Designing a minibinder against a Sphingomonas response regulator

The target is a response regulator from Sphingomonas, possibly a single domain of it: MPGVTKPLAGQLIVQIEDDSFLANYVGETVASAGAQIIGPARNADEGARLIQRLRVKPNAILVSATIFGVAETCLARALADLDAPVLLVRKDQRRREPPFPYAAVLTLPFAAHQVVDSLSKLRVVAGSRPACPKAIGGSLTPA

The starting binder is: MSEAWQRVIRKIYRELKRTFKRLSKEDREEVRRRFEEELRELMRELSGEITPEVAANIEEMIRDMFELALAKAQ

Predicted complex (target, then binder):
Amino acid sequence: MPGVTKPLAGQLIVQIEDDSFLANYVGETVASAGAQIIGPARNADEGARLIQRLRVKPNAILVSATIFGVAETCLARALADLDAPVLLVRKDQRRREPPFPYAAVLTLPFAAHQVVDSLSKLRVVAGSRPACPKAIGGSLTPA
Amino acid sequence: MSEAWQRVIRKIYRELKRTFKRLSKEDREEVRRRFEEELRELMRELSGEITPEVAANIEEMIRDMFELALAKAQ
């Protein structure tokens, strides 16, 4: 529908993804849905530095499961301090658990609408905290 | 084995981007027709090797890549 607000309009999304194909596919999907994307940070150290330099709290952080193939704690600490919802992106059903909590997971293969829907659901969960009236007002009535 | 379809999808995305770079607007309808035919053939070839749920997601992901590549060619 022309004139309908894009589903992720006004969202700030951070992307931490080492796979250039997924970075492009997911990043373009998110941008096409109206979000501003920061990144991609291509490894855990870049991700930690990117998060530490943020001036505003993002609405969500997309983190590839492969970023935590090593015992890396700097990114895990940065994510914990930021306290933004994490959407975990997996290439397969391998069960390596990251050293940080996550709010949702997408496992390939996934469609673009699944990326958008998952991020929209994360916004609703985060918006139910009373600290951010704009997120609550803007997120709870999907078009 | 389950990784093989990921390699195919990456190749398709790269080829779509290359193809659309060269196309005139008139040729886009022909490319869309051929894309639909090729996608149906690919999904037929995969049908016995993956679950219907995985197949549906693969097909939709390939369609997403087609539309993204088409949009980038504008």

Every structure and outcome here is a model's prediction, and none has been checked by experiment.

1. Q: The starting binder is the first parent sequence, the best so far against which a design is judged. In its helix 1, Arg10 forms a salt bridge with target Asp19 and Tyr13 rests on target Phe21; in helix 3, Glu60 touches target Ala111 and hydrogen-bonds to His113. What does p.Arg10Gln + p.Tyr13Phe + p.Glu60Arg do? A: It is predicted to be strongly deleterious. The binder finds no reliable placement. Losing the salt bridge and reversing the charge beside target His113 could both contribute.

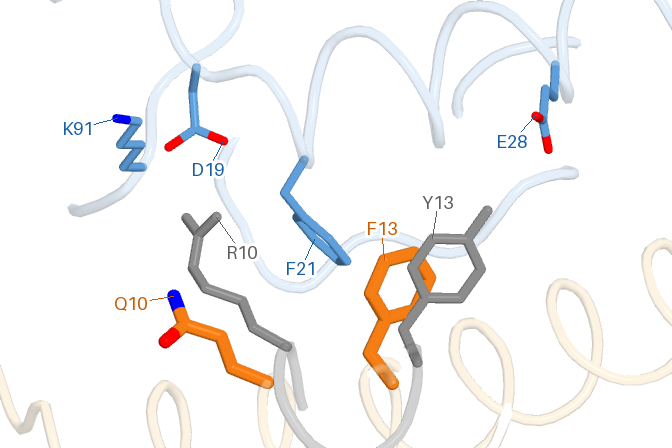
p.Tyr13Phe and p.Arg10Gln overlaid on the parent's pose near target Asp19, Phe21, Glu28 and Lys91, with old side chains gray, new ones orange and target residues blue. Only one of the repeated predictions is pictured each time, with dashes for its possible hydrogen bonds; the discussion ignores those that don't recur across predictions.

2. Q: Along binder helix 3, Glu60 meets target Ala111 and His113, Met61 nestles against target Tyr25, Leu108 and Pro109, and Leu68 touches target Glu28. How does p.Glu60Ala + p.Met61Phe + p.Leu68Glu fare? A: The prediction is strongly deleterious, with no trustworthy pose. Alanine cannot keep the side-chain hydrogen bond, phenylalanine is stiffer than methionine, and Glu68 would face another acid. Any of these might be responsible.

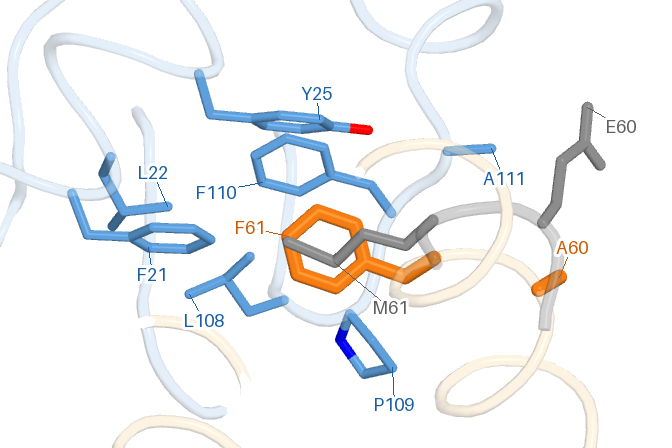
p.Met61Phe and p.Glu60Ala, with target Phe21, Tyr25 and Leu108 to Ala111.

3. Q: Binder Ile9 grazes target Phe21, Arg10 pairs with target Asp19, and Met61 lies against target Tyr25, Leu108 and Pro109. What follows from p.Ile9Leu + p.Arg10Leu + p.Met61Asn? A: This design is predicted to be highly deleterious, and its position on the target is uncertain. A charged partner turns hydrophobic while a hydrophobic one turns polar, so both sites plausibly become mismatched.

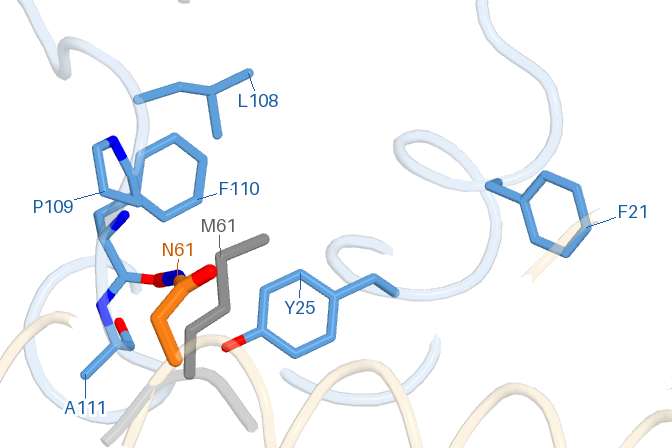
p.Met61Asn, with target Phe21, Tyr25 and Leu108 to Ala111.

4. Q: In binder helix 3, Val54 touches target Pro109. Asp64 sits against target Tyr25 and Ala112, hydrogen-bonding to the tyrosine and to the alanine's backbone. What about p.Val54Met + p.Asp64Val? A: The pair is predicted to be deleterious. No dependable complex emerges. Valine's side chain cannot make the hydrogen bonds of Asp64, a likely cost, though neither swap is tested alone.

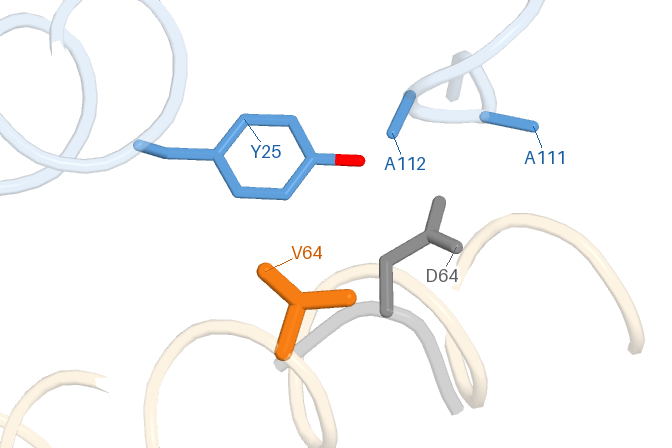
p.Asp64Val, with target Tyr25, Ala111 and Ala112.

5. Q: Binder Arg10 bridges to target Asp19, and Ile58, in helix 3, leans on target Pro109. What is the effect of p.Arg10Ile + p.Ile58Tyr? A: A deleterious effect is predicted, and the docking is unresolved. Aromatic rings can stack well on proline, but tyrosine may be too large here, or the missing salt bridge may outweigh any gain.

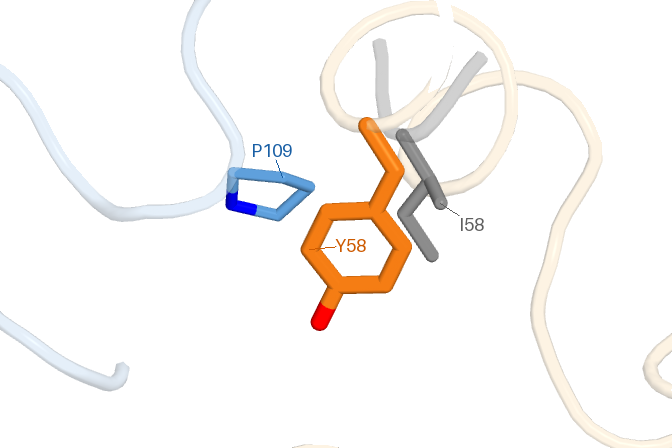
p.Ile58Tyr overlaid on the parent's pose, beside target Pro109.

6. Q: Binder Arg10 engages target Asp19, Glu60 reaches target Ala111 and His113, and Met61 covers target Tyr25, Leu108 and Pro109. How does p.Arg10His + p.Glu60Gln + p.Met61Phe compare? A: It is predicted to be severely deleterious, with no convincing arrangement of the two chains. These swaps preserve broad chemical character, but histidine is shorter than arginine and mostly uncharged, glutamine drops the negative charge, and phenylalanine changes the shape. Such resemblance may be too loose.

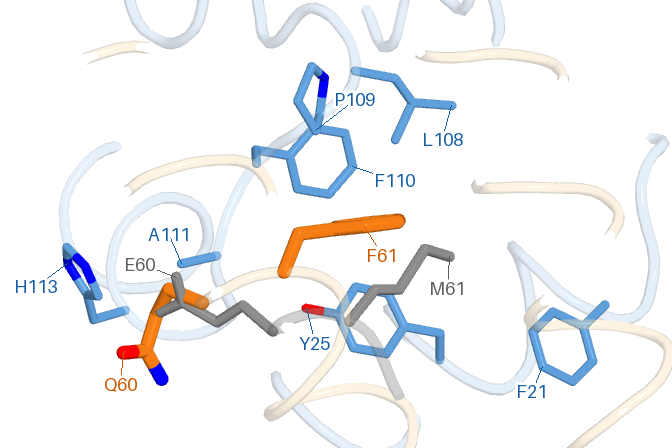
p.Met61Phe and p.Glu60Gln, with target Phe21, Tyr25, Leu108 to Ala111 and His113.

7. Q: Binder Met65, in helix 3, lies against the rings of target Phe21 and Tyr25. What does p.Met65Ile do? A: The swap is predicted to be strongly beneficial, and this design becomes the parent sequence. Ile65 keeps both aromatic partners, and binder Met61 now also reaches target Phe110. The branched, less flexible isoleucine may fit the rings more snugly and let its neighbor settle against the target.

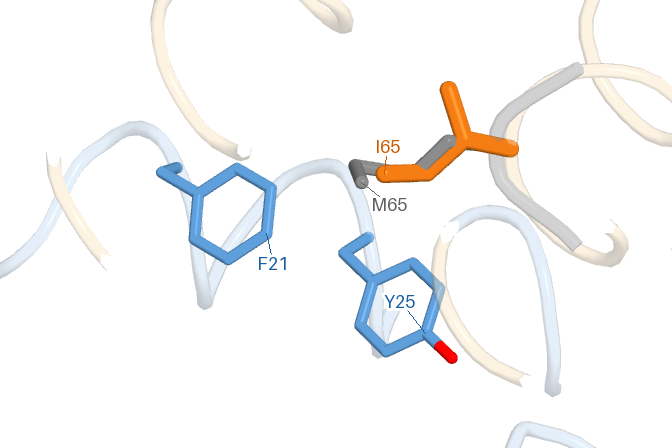
p.Met65Ile, with target Phe21 and Tyr25.

8. Q: In the parent sequence, Arg10 forms its salt bridge with target Asp19, rests on target Phe21 and lies near the like charge of target Lys91. What happens with p.Arg10Trp? A: On its own, this swap is predicted to be strongly deleterious. The model cannot place the binder with confidence. Tryptophan offers a ring to Phe21 and removes the repulsion, but gives Asp19 no countercharge. Together with the earlier swaps here, this suggests that arginine's charge and reach matter.

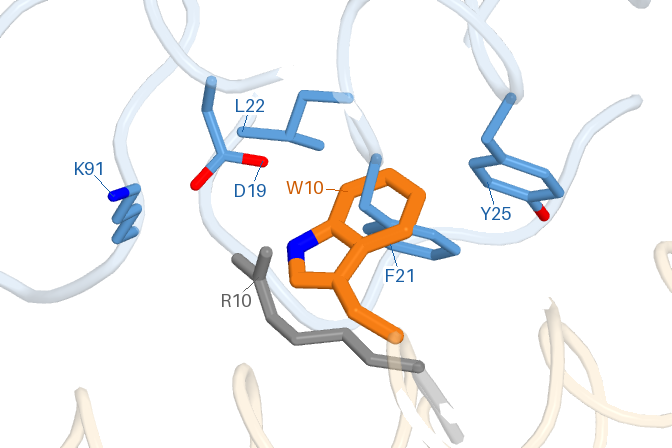
p.Arg10Trp overlaid on the parent's pose, with target Asp19, Phe21, Leu22, Tyr25 and Lys91.

9. Q: Binder Ile9 contacts target Phe21, and Val54 contacts target Pro109. How does p.Ile9Met + p.Val54Leu turn out? A: The prediction is highly deleterious. Both new side chains keep the old partners, and binder Ser2 even gains a hydrogen bond to the backbone of target Lys91 and a contact with Asp92. The contacts do not explain this result.

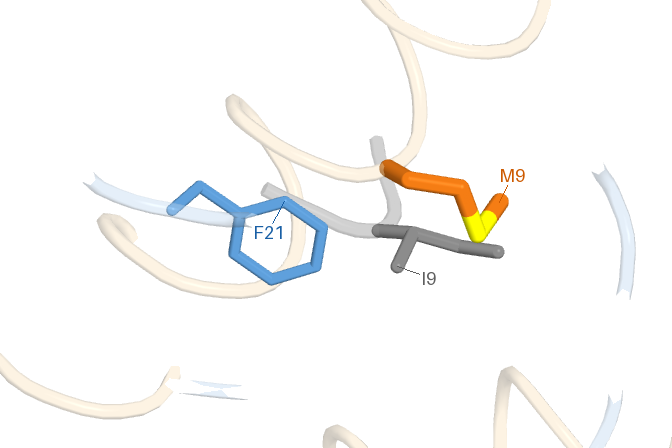
p.Ile9Met, beside target Phe21.

10. Q: Binder Tyr13 touches target Phe21 and Asn24. Val54 and Asn57 both lie against target Pro109, and Asn57 hydrogen-bonds to its backbone. What comes of p.Tyr13Leu + p.Val54Ser + p.Asn57Tyr? A: The combination is predicted to be strongly deleterious, leaving no credible pose. Tyrosine at 57 is probably too long to reproduce the backbone hydrogen bond, and leucine at 13 gives up an aromatic ring, but their shares cannot be separated.

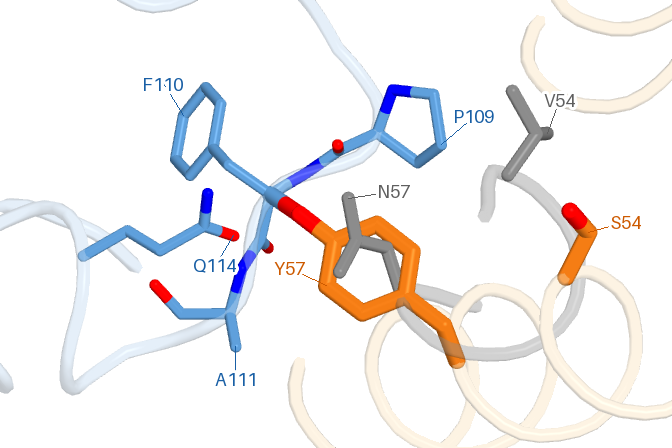
p.Asn57Tyr and p.Val54Ser, with target Pro109, Phe110, Ala111 and Gln114.

11. Q: Trp5, in binder helix 1, lies over target Leu108 and Pro109, while Arg40, in helix 2, has no lasting contact with the target. What does p.Trp5Leu + p.Arg40Pro do? A: It is predicted to be beneficial, and both swaps enter the parent sequence. Neither new residue holds a steady target contact. Instead, binder Met1 touches target Leu108 and makes backbone-to-backbone hydrogen bonds with it and Lys91. Binder Gln6 loses its hydrogen bond to the target Lys91 backbone, and Met61 loses target Phe110. The smaller leucine may make room for the binder's N-terminus, yet the gain could also come from Pro40 reshaping helix 2, although proline usually disturbs helices.

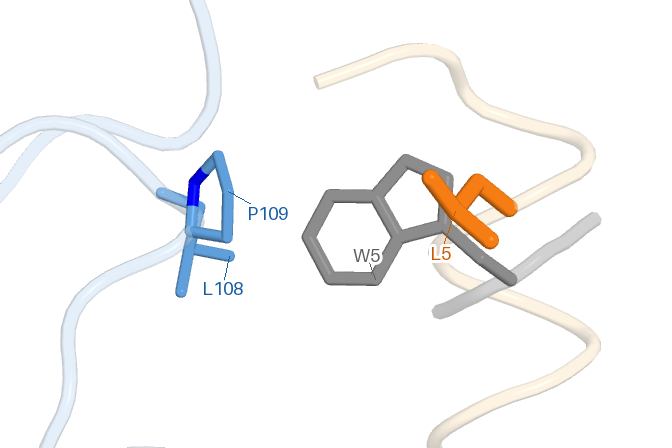
p.Trp5Leu, with target Leu108 and Pro109.

12. Q: Binder Arg10 sits by target Asp19, Phe21 and Lys91, and Ile65 presses against target Phe21 and Tyr25. What is expected of p.Arg10Ile + p.Ile65Arg? A: A severely deleterious effect is predicted, and no binding mode stands out. The salt bridge to Asp19 is no longer possible, and a charge arrives at an aromatic patch that accommodates methionine or isoleucine. Both changes are probably costly.

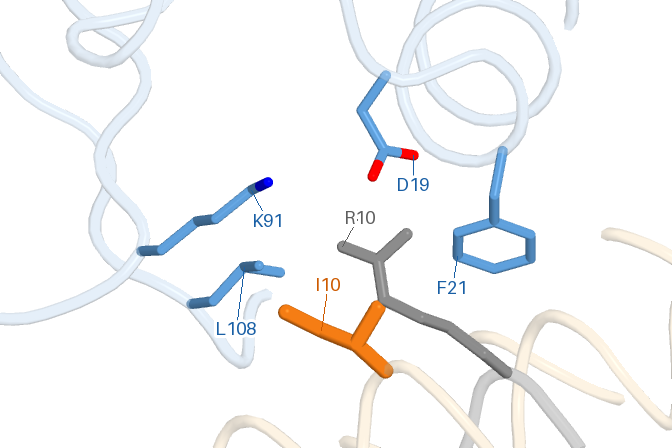
p.Arg10Ile, with target Asp19, Phe21, Lys91 and Leu108.

13. Q: In the current parent sequence, Ile9 only brushes target Phe21. How does p.Ile9Val fare? A: This swap is predicted to be deleterious. Val9 makes a clearer contact with Phe21, and binder Leu68 picks up target Asn24, so the contacts do not account for the loss. One possibility is that isoleucine better supports the binder's own helical core.

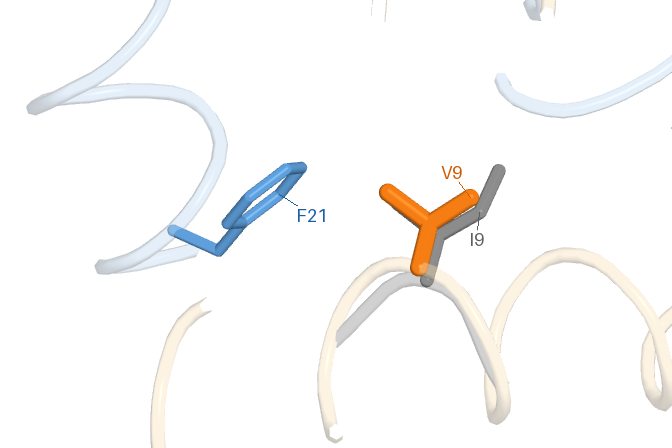
p.Ile9Val, beside target Phe21.

14. Q: Binder Arg10 pairs with target Asp19, next to Phe21 and Lys91, while Glu60 touches target Ala111 and hydrogen-bonds to His113. What about p.Arg10Leu + p.Glu60Lys? A: These swaps are predicted to be highly deleterious, with the binder's placement left in doubt. Leucine cannot form the salt bridge, and lysine cannot accept a hydrogen bond from histidine. Glu60 is only ever swapped alongside other residues, so its own importance remains an inference.

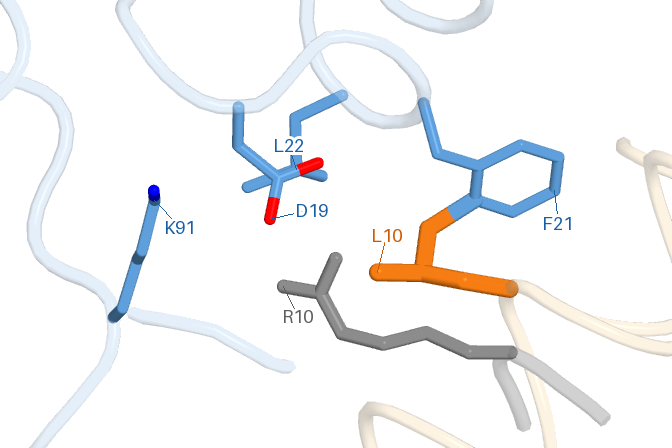
p.Arg10Leu, with target Asp19, Phe21, Leu22 and Lys91.

15. Q: Binder Leu5 and, in helix 2, Val31 make no sustained contact with the target, while Val54 touches target Pro109. What does p.Leu5Trp + p.Val31Phe + p.Val54Glu do? A: The design is predicted to be beneficial and becomes the parent sequence. Trp5 again covers target Leu108 and Pro109, Glu54 keeps the Pro109 contact, and Phe31 makes no steady target contact. Binder Gln6 regains the target Lys91 backbone and Met61 regains target Phe110, while Met1 lets go. Restored packing may help, but so may Phe31 acting within the binder, or Glu54. Position 5 changes in opposite directions here and in design 11, with a gain each time, so neither residue is shown to be superior.

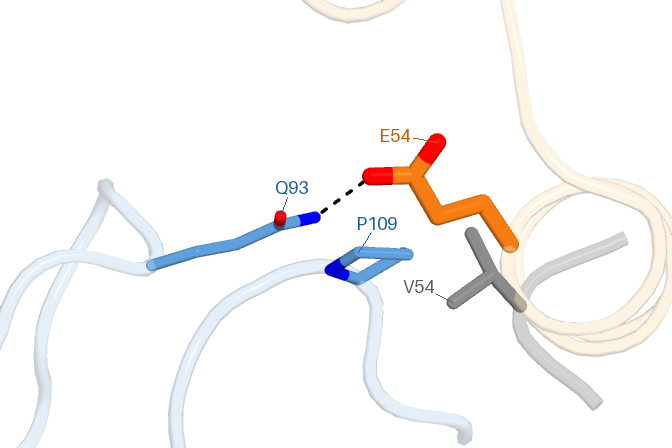
p.Val54Glu, with target Gln93 and Pro109.

16. Q: Binder Glu54 rests against target Pro109. What is the effect of p.Glu54Asp? A: It is predicted to be neutral, and the parent sequence stays as it is. Asp54 keeps both the charge and the proline contact, which suggests that the exact length of an acidic side chain matters little here.

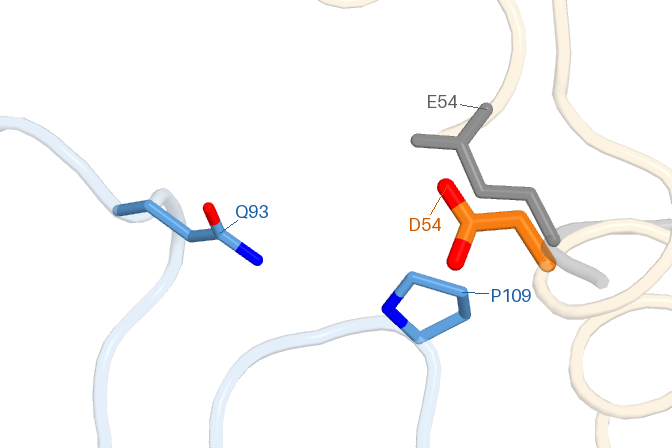
p.Glu54Asp, with target Gln93 and Pro109.

17. Q: Neither Asp27, in binder helix 2, nor Gly48, in a binder loop, is in regular contact with the target. How does p.Asp27Gln + p.Gly48Pro compare? A: The pair is predicted to be essentially neutral and is not carried forward. The new residues also stay clear of the target, and the fold presumably tolerates them.

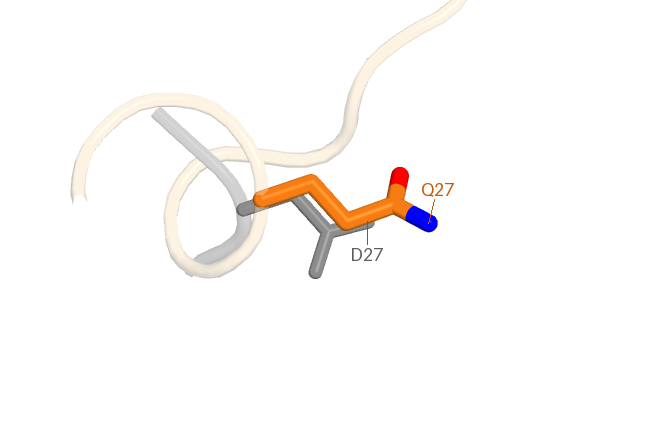
p.Asp27Gln, with no target residue near enough to be drawn.

The best overall is design 15, which differs from the start by p.Val31Phe + p.Arg40Pro + p.Val54Glu + p.Met65Ile. It is predicted to be far better than the starting binder, and its interface is modelled with confidence. Its sequence is: MSEAWQRVIRKIYRELKRTFKRLSKEDREEFRRRFEEELPELMRELSGEITPEEAANIEEMIRDIFELALAKAQ

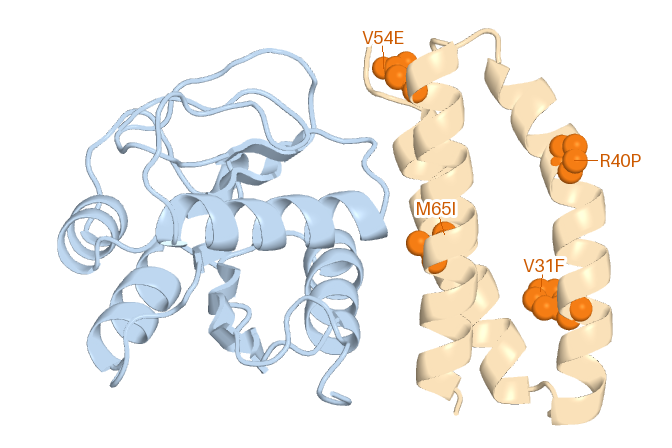
The whole final complex, with the target pale blue, the binder pale orange and the side chains that differ from the start as orange spheres.

The predictions favor a binder whose helices 1 and 3 cover target Phe21, Tyr25 and the loop from Leu108 to Phe110 with well-fitting hydrophobic side chains. Isoleucine at binder position 65 is the clearest gain, supported by a flexible methionine at 61, isoleucines at 9 and 58, and tyrosine at 13. Trp5 also covers the loop, though leucine is workable there, and position 54 accepts either acidic residue.

Around this patch, the predictions favor specific polar partners, above all binder Arg10 for target Asp19. The best design also keeps Gln6 and Asn57 for the backbones of target Lys91 and Pro109, Glu60 for target His113, Asp64 for target Tyr25 and Ala112, and Leu68 and Lys72 for target Glu28, although none of these is tested alone.

The swaps to avoid most clearly are those replacing Arg10, along with valine at 9. Designs that replace Glu60, Met61 or Asp64, put tyrosine at 57 or 58, or put arginine at 65 are also disfavored, though always with other swaps present. Extra contacts alone do not make a design better in these predictions.